Tuning a nanobody against an AsnC family transcriptional regulator

Our target is an AsnC family transcriptional regulator from the Terrabacteria group, with this sequence: MITAFVLIRARGDRIAALGEAIAELPQVAEVYSVTGPFDLVALLRLQDLEELDDAVTQGILALEGVERTETLLAFRAYPKKLLDQGFALGGE

Our starting binder is this nanobody: QLQLVESGGGLVQAGGSLRLSCTASGSTSVQGWFRQGPGKEREFVAYIKVSNGKTYYADSVKGRFTISRDNAKNTLYLQMNSLKSEDTAVYYCAAFTEGPIQERVWGKGTRVTVSS

Predicted starting complex, target first:
Amino acid sequence: MITAFVLIRARGDRIAALGEAIAELPQVAEVYSVTGPFDLVALLRLQDLEELDDAVTQGILALEGVERTETLLAFRAYPKKLLDQGFALGGE
Amino acid sequence: QLQLVESGGGLVQAGGSLRLSCTASGSTSVQGWFRQGPGKEREFVAYIKVSNGKTYYADSVKGRFTISRDNAKNTLYLQMNSLKSEDTAVYYCAAFTEGPIQERVWGKGTRVTVSS
Repeated sequence: MITAFVLIRARGDRIAALGEAIAELPQVAEVYSVTGPFDLVALLRLQDLEELDDAVTQGILALEGVERTETLLAFRAYPKKLLDQGFALGGE
Repeated sequence: QLQLVESGGGLVQAGGSLRLSCTASGSTSVQGWFRQGPGKEREFVAYIKVSNGKTYYADSVKGRFTISRDNAKNTLYLQMNSLKSEDTAVYYCAAFTEGPIQERVWGKGTRVTVSS
């Protein structure tokens, strides 16, 4: 399982429509409107890097109003520890 | 600055063929075509990924249109066969720049008119 974040700058009148369209792509888990130099951030869950390439090129770059993208591959996650649960399973 | 110059548009009868060309002045990561028909929003037609040659098509043109690229000439082609009146549009060459940030660049467009 590969996680990627696609940062998207979009034409302003397209931001909401793009957010909805990108959220429907099968590789996309979540899409957020954000502050800063980008308009949308898409969280992708992928089986391999070929799937990332297809999702970005066919799924995102083909949409009208997408003007700039930057893709960040995640290579390590830092999940929150559940140390205060009353019945912790196996001492995670 | 990346520039895209299209050519090859014109008038053609339904069922006919045309080939569009687009020459890029620099490196691209993805290069392709969009089109805008009368009273319609601009829509995707086809892309080619420059690094590996993989192609992507809108469903409305699959089997009729073929995208290809001459790397030595930095030129993209769109072969359009079995043209229909609904293919009438201004066809825009589009590309994304190469690198860690991909920025879209547009050509000025070439008109294709399909008479029925």

Every structure and binding effect here is computed, and none has been measured. Residues are numbered sequentially along each chain, not by an antibody scheme.

Let's walk across the site. A helical stretch of the target carries the acidic E50, D53 and D54, followed by T57, Q58 and a nonpolar patch at L61 and A62. A loop then leads into a strand running from E67 to E70.

The binder meets the acids with K49 and K54, lays Y56 along the helix, and covers the nonpolar patch with F34, F44, Y47 and F96. Its residues I101 to R104 follow the target's strand. This design is the current lead as we begin.

We first try Y56P and F96P. Owing to these mutations, the complex is predicted to weaken greatly. In the lead, binder Y56 hydrogen bonds to target D54 and rests against D54, T57 and Q58, while binder F96 touches target L61. The variant cannot be placed reliably, so its contacts are unknown. The prolines remove both rings and may also strain the backbone.

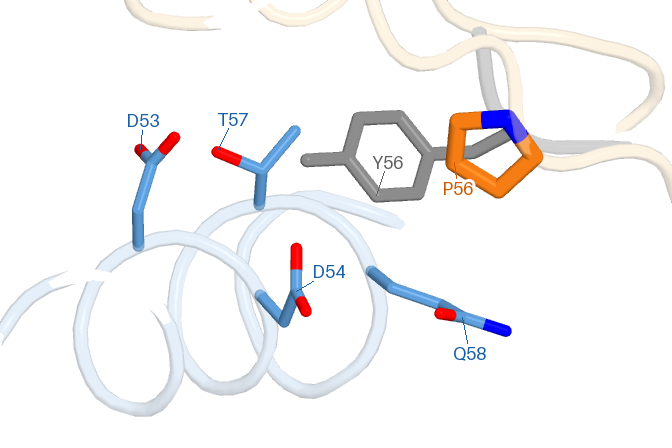
Y56P is laid onto the earlier pose beside target D53, D54, T57 and Q58, with the old side chain gray, the new one orange and target residues blue. These views use one predicted model apiece and draw its polar contacts as dashes; only those that persist from model to model count as bonds in the text.

With F96N and I101T, predicted binding comes out far weaker than for the current lead. Both mutations put smaller, more polar groups where the binder had nonpolar contacts, F96 with target L61 and I101 with target R68 and E70. No dependable arrangement emerges, and this step alone cannot tell us which mutation is responsible.

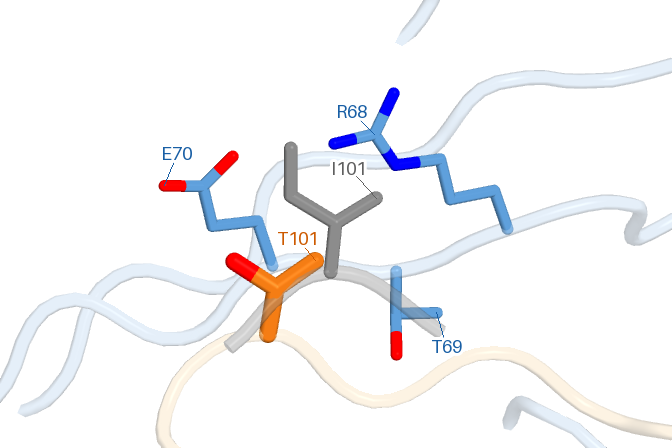
I101T is shown with target R68, T69 and E70.

Next, Y56I and F96L are expected to weaken the complex severely. Both side chains stay hydrophobic, yet the binder's position becomes uncertain. Isoleucine cannot make tyrosine's hydrogen bond to target D54, and neither replacement is flat, so a greasy surface alone seems insufficient.

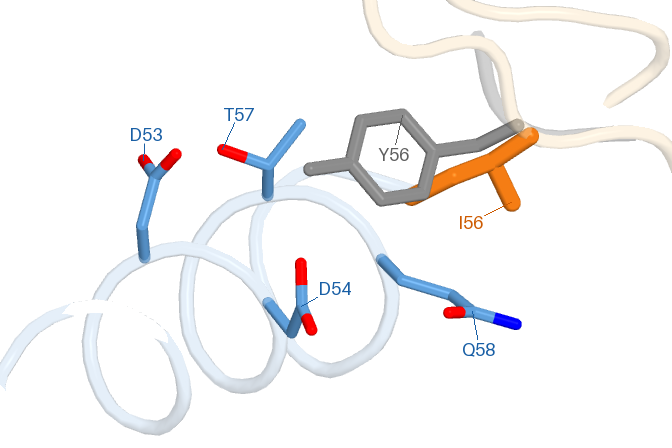
Y56I is laid onto the earlier pose near target D53, D54, T57 and Q58.

The variant carrying K49Y and I101E is predicted to bind much less tightly than the current lead. Tyrosine gives up the charge behind binder K49's salt bridge to target D53. Glutamate at binder position 101 might attract target R68 but repel E70, though without a trustworthy structure that remains a guess.

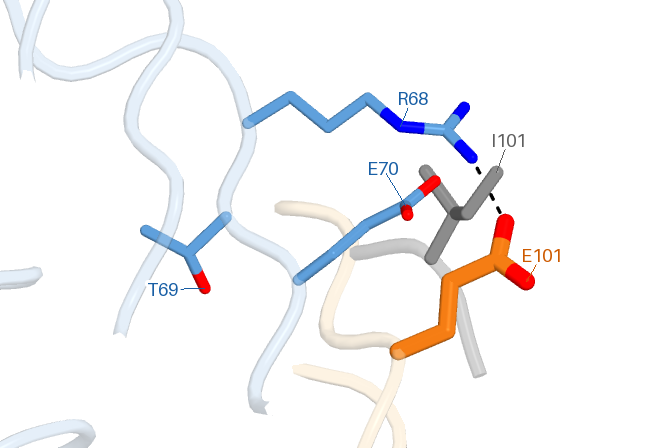
I101E appears beside target R68, T69 and E70.

Owing to K49L and Q102L, the modelled complex weakens sharply and has no clear geometry. Again the binder loses a charge facing target D53. Binder Q102 holds target T69 through both backbone and side-chain hydrogen bonding. Leucine could in principle keep the backbone pairing, but its side chain has no polar group to offer.

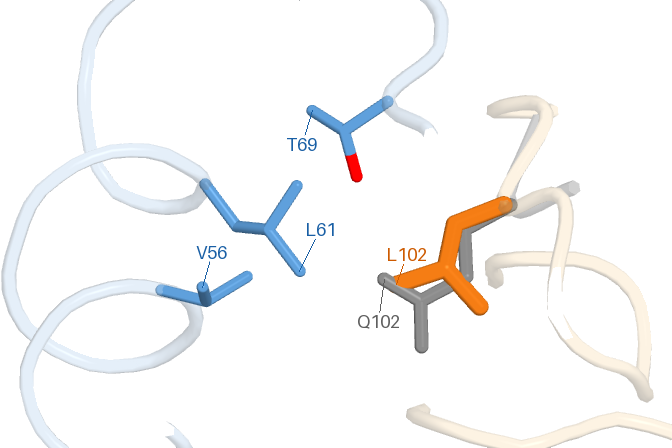
Q102L is shown among target V56, L61 and T69.

With K54V, P100L and E103G, computed binding falls far below the current lead's. Binder K54 had formed salt bridges with target E50 and D54, and binder E103 with target R68, while binder P100 only grazed the strand. The new contacts are unresolved. Lost charge pairing could matter, as could a floppier loop once proline leaves and glycine arrives.

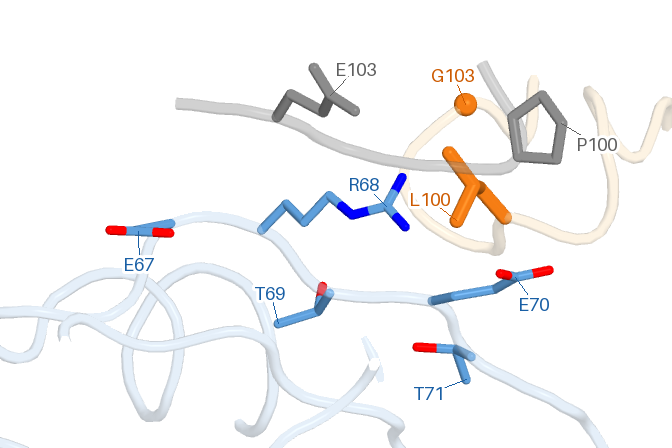
P100L and E103G are shown with target E67, R68, T69, E70 and T71.

Now take N52M, I101F and Q102L, which are expected to weaken the complex greatly. Binder N52 had only brushed target D53, whereas the other mutations fall directly along the target's strand. Extra bulk near target R68 and E70, or the missing side-chain bond to T69, might explain why no convincing fit appears.

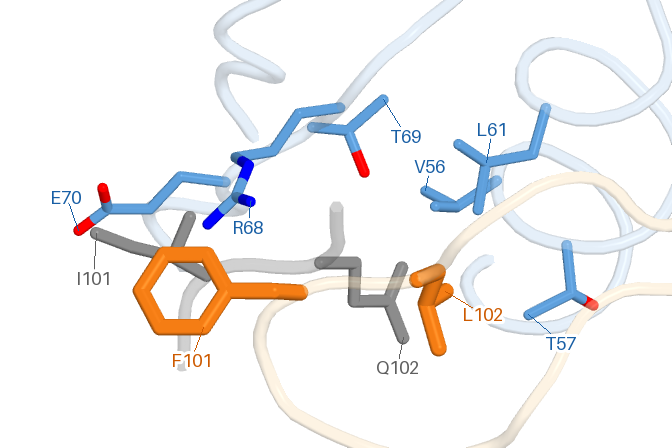
Q102L and I101F appear with target V56, T57, L61, R68, T69 and E70.

The Y47W and I101H variant is predicted to bind about as tightly as the current lead. Binder W47 still covers target L61 and A62, adds T57, and shifts its hydrogen bond from the backbone of L61 to that of T57. Binder H101 keeps the contacts with target R68 and E70 and hydrogen bonds to both. The added contacts bring no clear gain, so we keep the starting design.

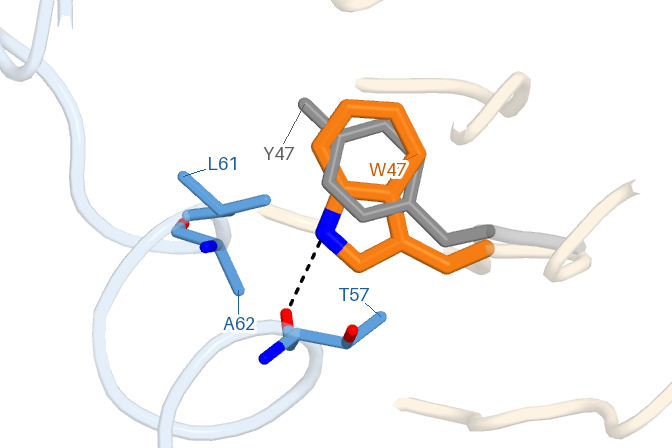
Y47W is shown against target T57, L61 and A62.

Owing to Y47F and I101T, the predicted complex strengthens. Without its hydroxyl, binder residue 47 loses the hydrogen bond to target L61's backbone, but the ring now lies against T57 as well as L61 and A62. Binder T101 still contacts target R68 and E70, while binder E103 lets go of R68. Perhaps a plain ring suits this largely nonpolar patch, though we cannot divide the credit. Both mutations go into the current lead.

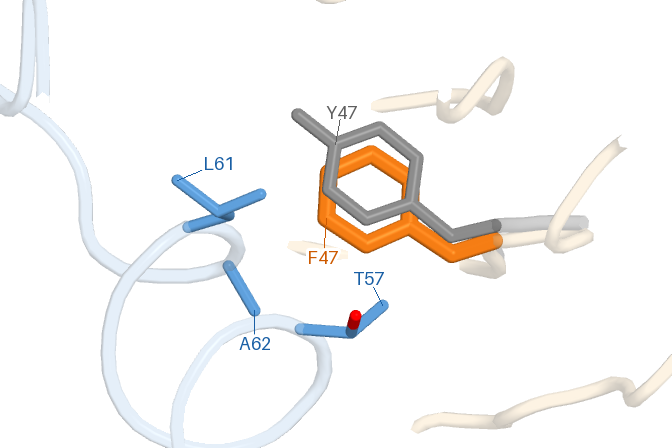
Y47F is shown against target T57, L61 and A62.

With K49G, Y56Q and Q102F, modelled binding comes out far weaker than for that new lead, and the binder has no reliable placement. This step removes the side chains that pair with target D53, cover the helix around D54 and hydrogen bond to T69. Disturbing helix and strand together is probably too much.

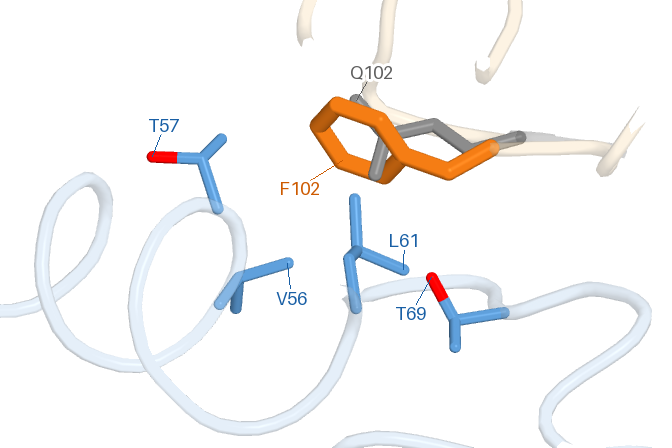
Q102F appears among target V56, T57, L61 and T69.

The next pair, F96V and T101D, is expected to weaken the complex drastically. We have no firm structure to inspect. Valine may fall short of target L61, which binder F96 reached, and aspartate would put a negative charge beside target E70.

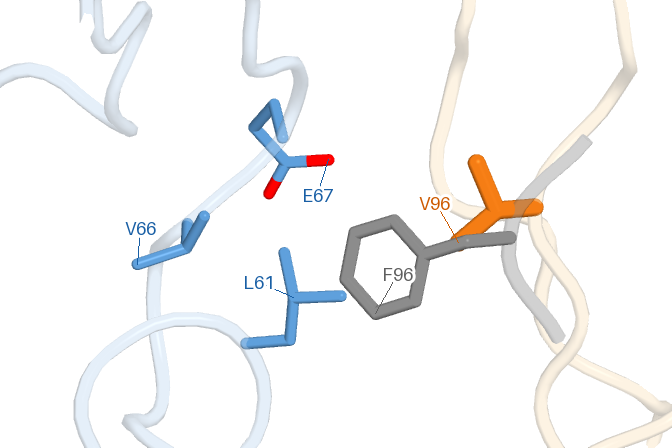
F96V is laid onto the earlier pose near target L61, V66 and E67.

The variant with K49R, Y56H and F96M is predicted to bind less tightly than the current lead. Binder R49 keeps the salt bridge to target D53 and adds a hydrogen bond to T57, and binder M96 still touches target L61. Binder H56, however, holds only target Q58, bonding to its backbone and leaving D54 and T57. Elsewhere, binder E103 regains contact with target R68, and binder R104 loses its bond to target L63's backbone. The reduced coverage at position 56 is a plausible cause, though it is not isolated.

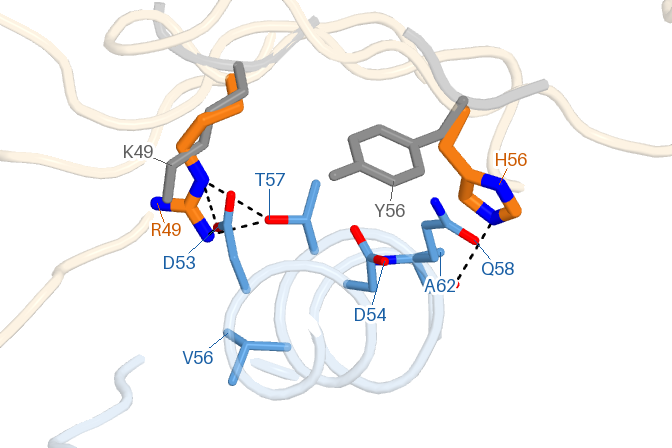
Y56H and K49R are shown with target D53, D54, V56, T57, Q58 and A62.

Owing to F47Y and F96L, the computed complex weakens greatly, leaving its geometry in doubt. Both binder positions had contacted target L61. Tyrosine merely restores the starting residue, so suspicion falls on leucine, although undoing Y47F may contribute.

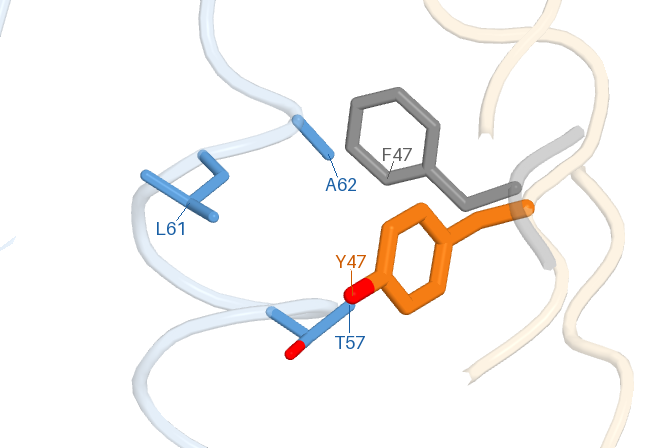
F47Y is laid onto the earlier pose beside target T57, L61 and A62.

With N52R and Y56R, predicted binding is far weaker than for the current lead. You might expect arginines to suit target D53 and D54, but no credible arrangement results. Positive charge apparently cannot stand in for the way binder Y56 fits the helix.

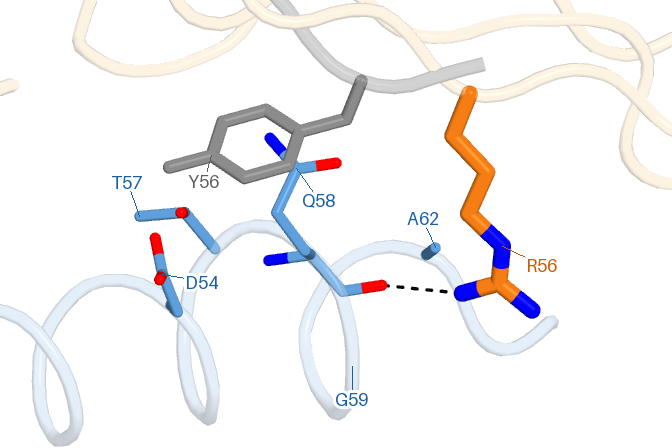
Y56R appears with target D54, T57, Q58, G59 and A62.

Now consider T28V and E98D, which are expected to strengthen the complex. Neither binder position keeps a steady contact with the target, before or after. Binder E103 does settle back against target R68, but the contacts do not really explain the gain. We carry both mutations forward.

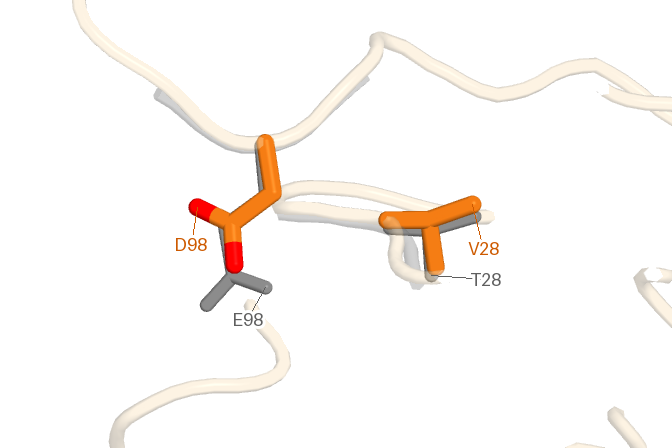
T28V and E98D are shown, with no target residue close enough to draw.

The Q31M and P100R variant is predicted to bind about as tightly as the current lead. Binder position 31 has no lasting target contact either way. Where binder P100 barely reached target E70, arginine rests against it and forms a salt bridge. The cost of taking those charges out of water may cancel the benefit. Neither mutation is kept.

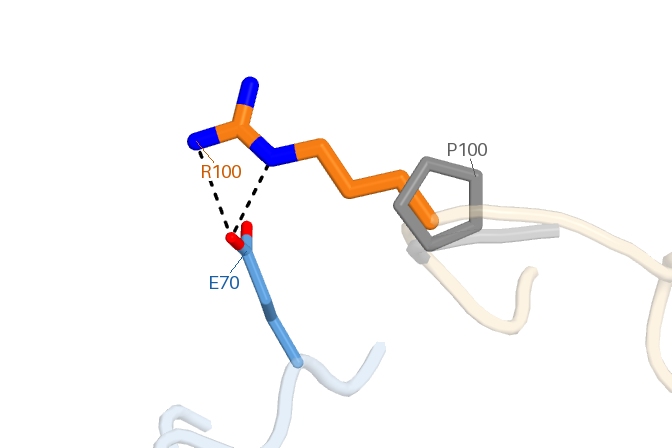
P100R is shown beside target E70.

Owing to V30L, N52G and F96N, the modelled complex strengthens, and all three join the current lead. Binder V30 touched target T57, and the longer leucine reaches L61 too, while binder N96 now only skims L61. Binder G52 gives up a faint contact with target D53. Binder Q102 also loses its side-chain bond to target T69, and binder R104 its bonds to the backbones of target L63 and V66. Recall that F96N fared badly alongside I101T on the starting design. Binder L30 may now compensate for the missing ring, but the other differences could matter as well.

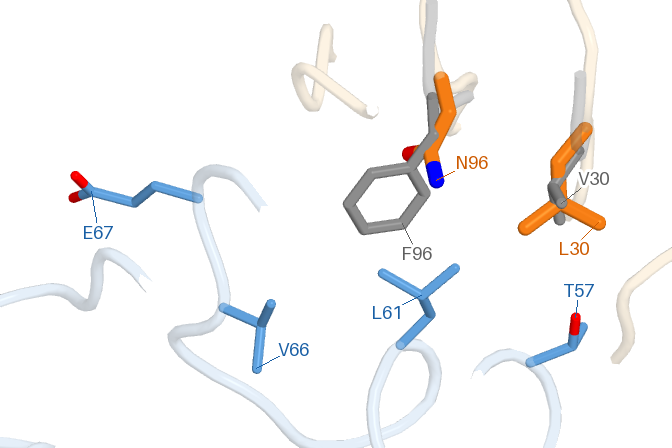
V30L and F96N appear with target T57, L61, V66 and E67.

That gives us the best design overall, carrying T28V, V30L, Y47F, N52G, F96N, E98D and I101T. It is predicted to bind far better than the start, with a confidently modelled interface. Here is its sequence: QLQLVESGGGLVQAGGSLRLSCTASGSVSLQGWFRQGPGKEREFVAFIKVSGGKTYYADSVKGRFTISRDNAKNTLYLQMNSLKSEDTAVYYCAANTDGPTQERVWGKGTRVTVSS

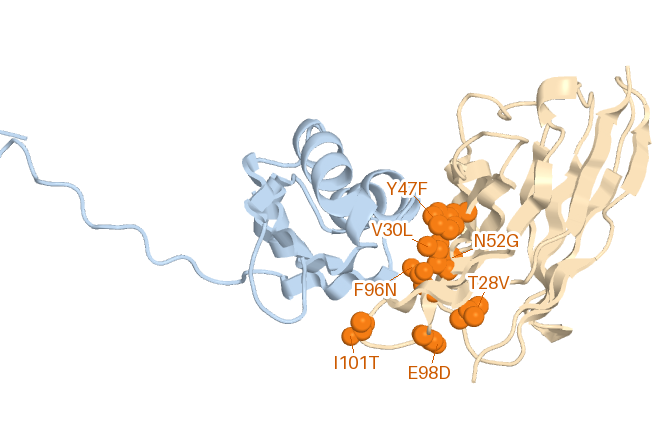
The whole final complex shows the target in pale blue, the binder in pale orange and the side chains that differ from the start as orange spheres.

So what does this target want? The predictions favor nonpolar cover over target T57, L61 and A62, supplied by binder L30, F34, F44 and F47. Along the acidic helix, they favor keeping binder K49 and K54 positive and Y56 a tyrosine. Every variant that replaces one of those three fares worse, though always in company with other mutations.

At the strand, the favored design pairs the backbones of binder Q102 and R104 with target T69 and E67, sets a small, neutral T101 against target R68, and offers the acidic E103 to target R9 and R68. Binder E41 and R42 add salt bridges to target R14 and E64, respectively.

The predictions argue against combinations that put an acid at binder position 101 or a hydrophobic residue at 102, or that remove F96 without other cover for target L61. Nor do they reward every added hydrogen bond or salt bridge. They appear to favor a close fit over the nonpolar patch, with the helix's charge partners and the strand's backbone pairing preserved.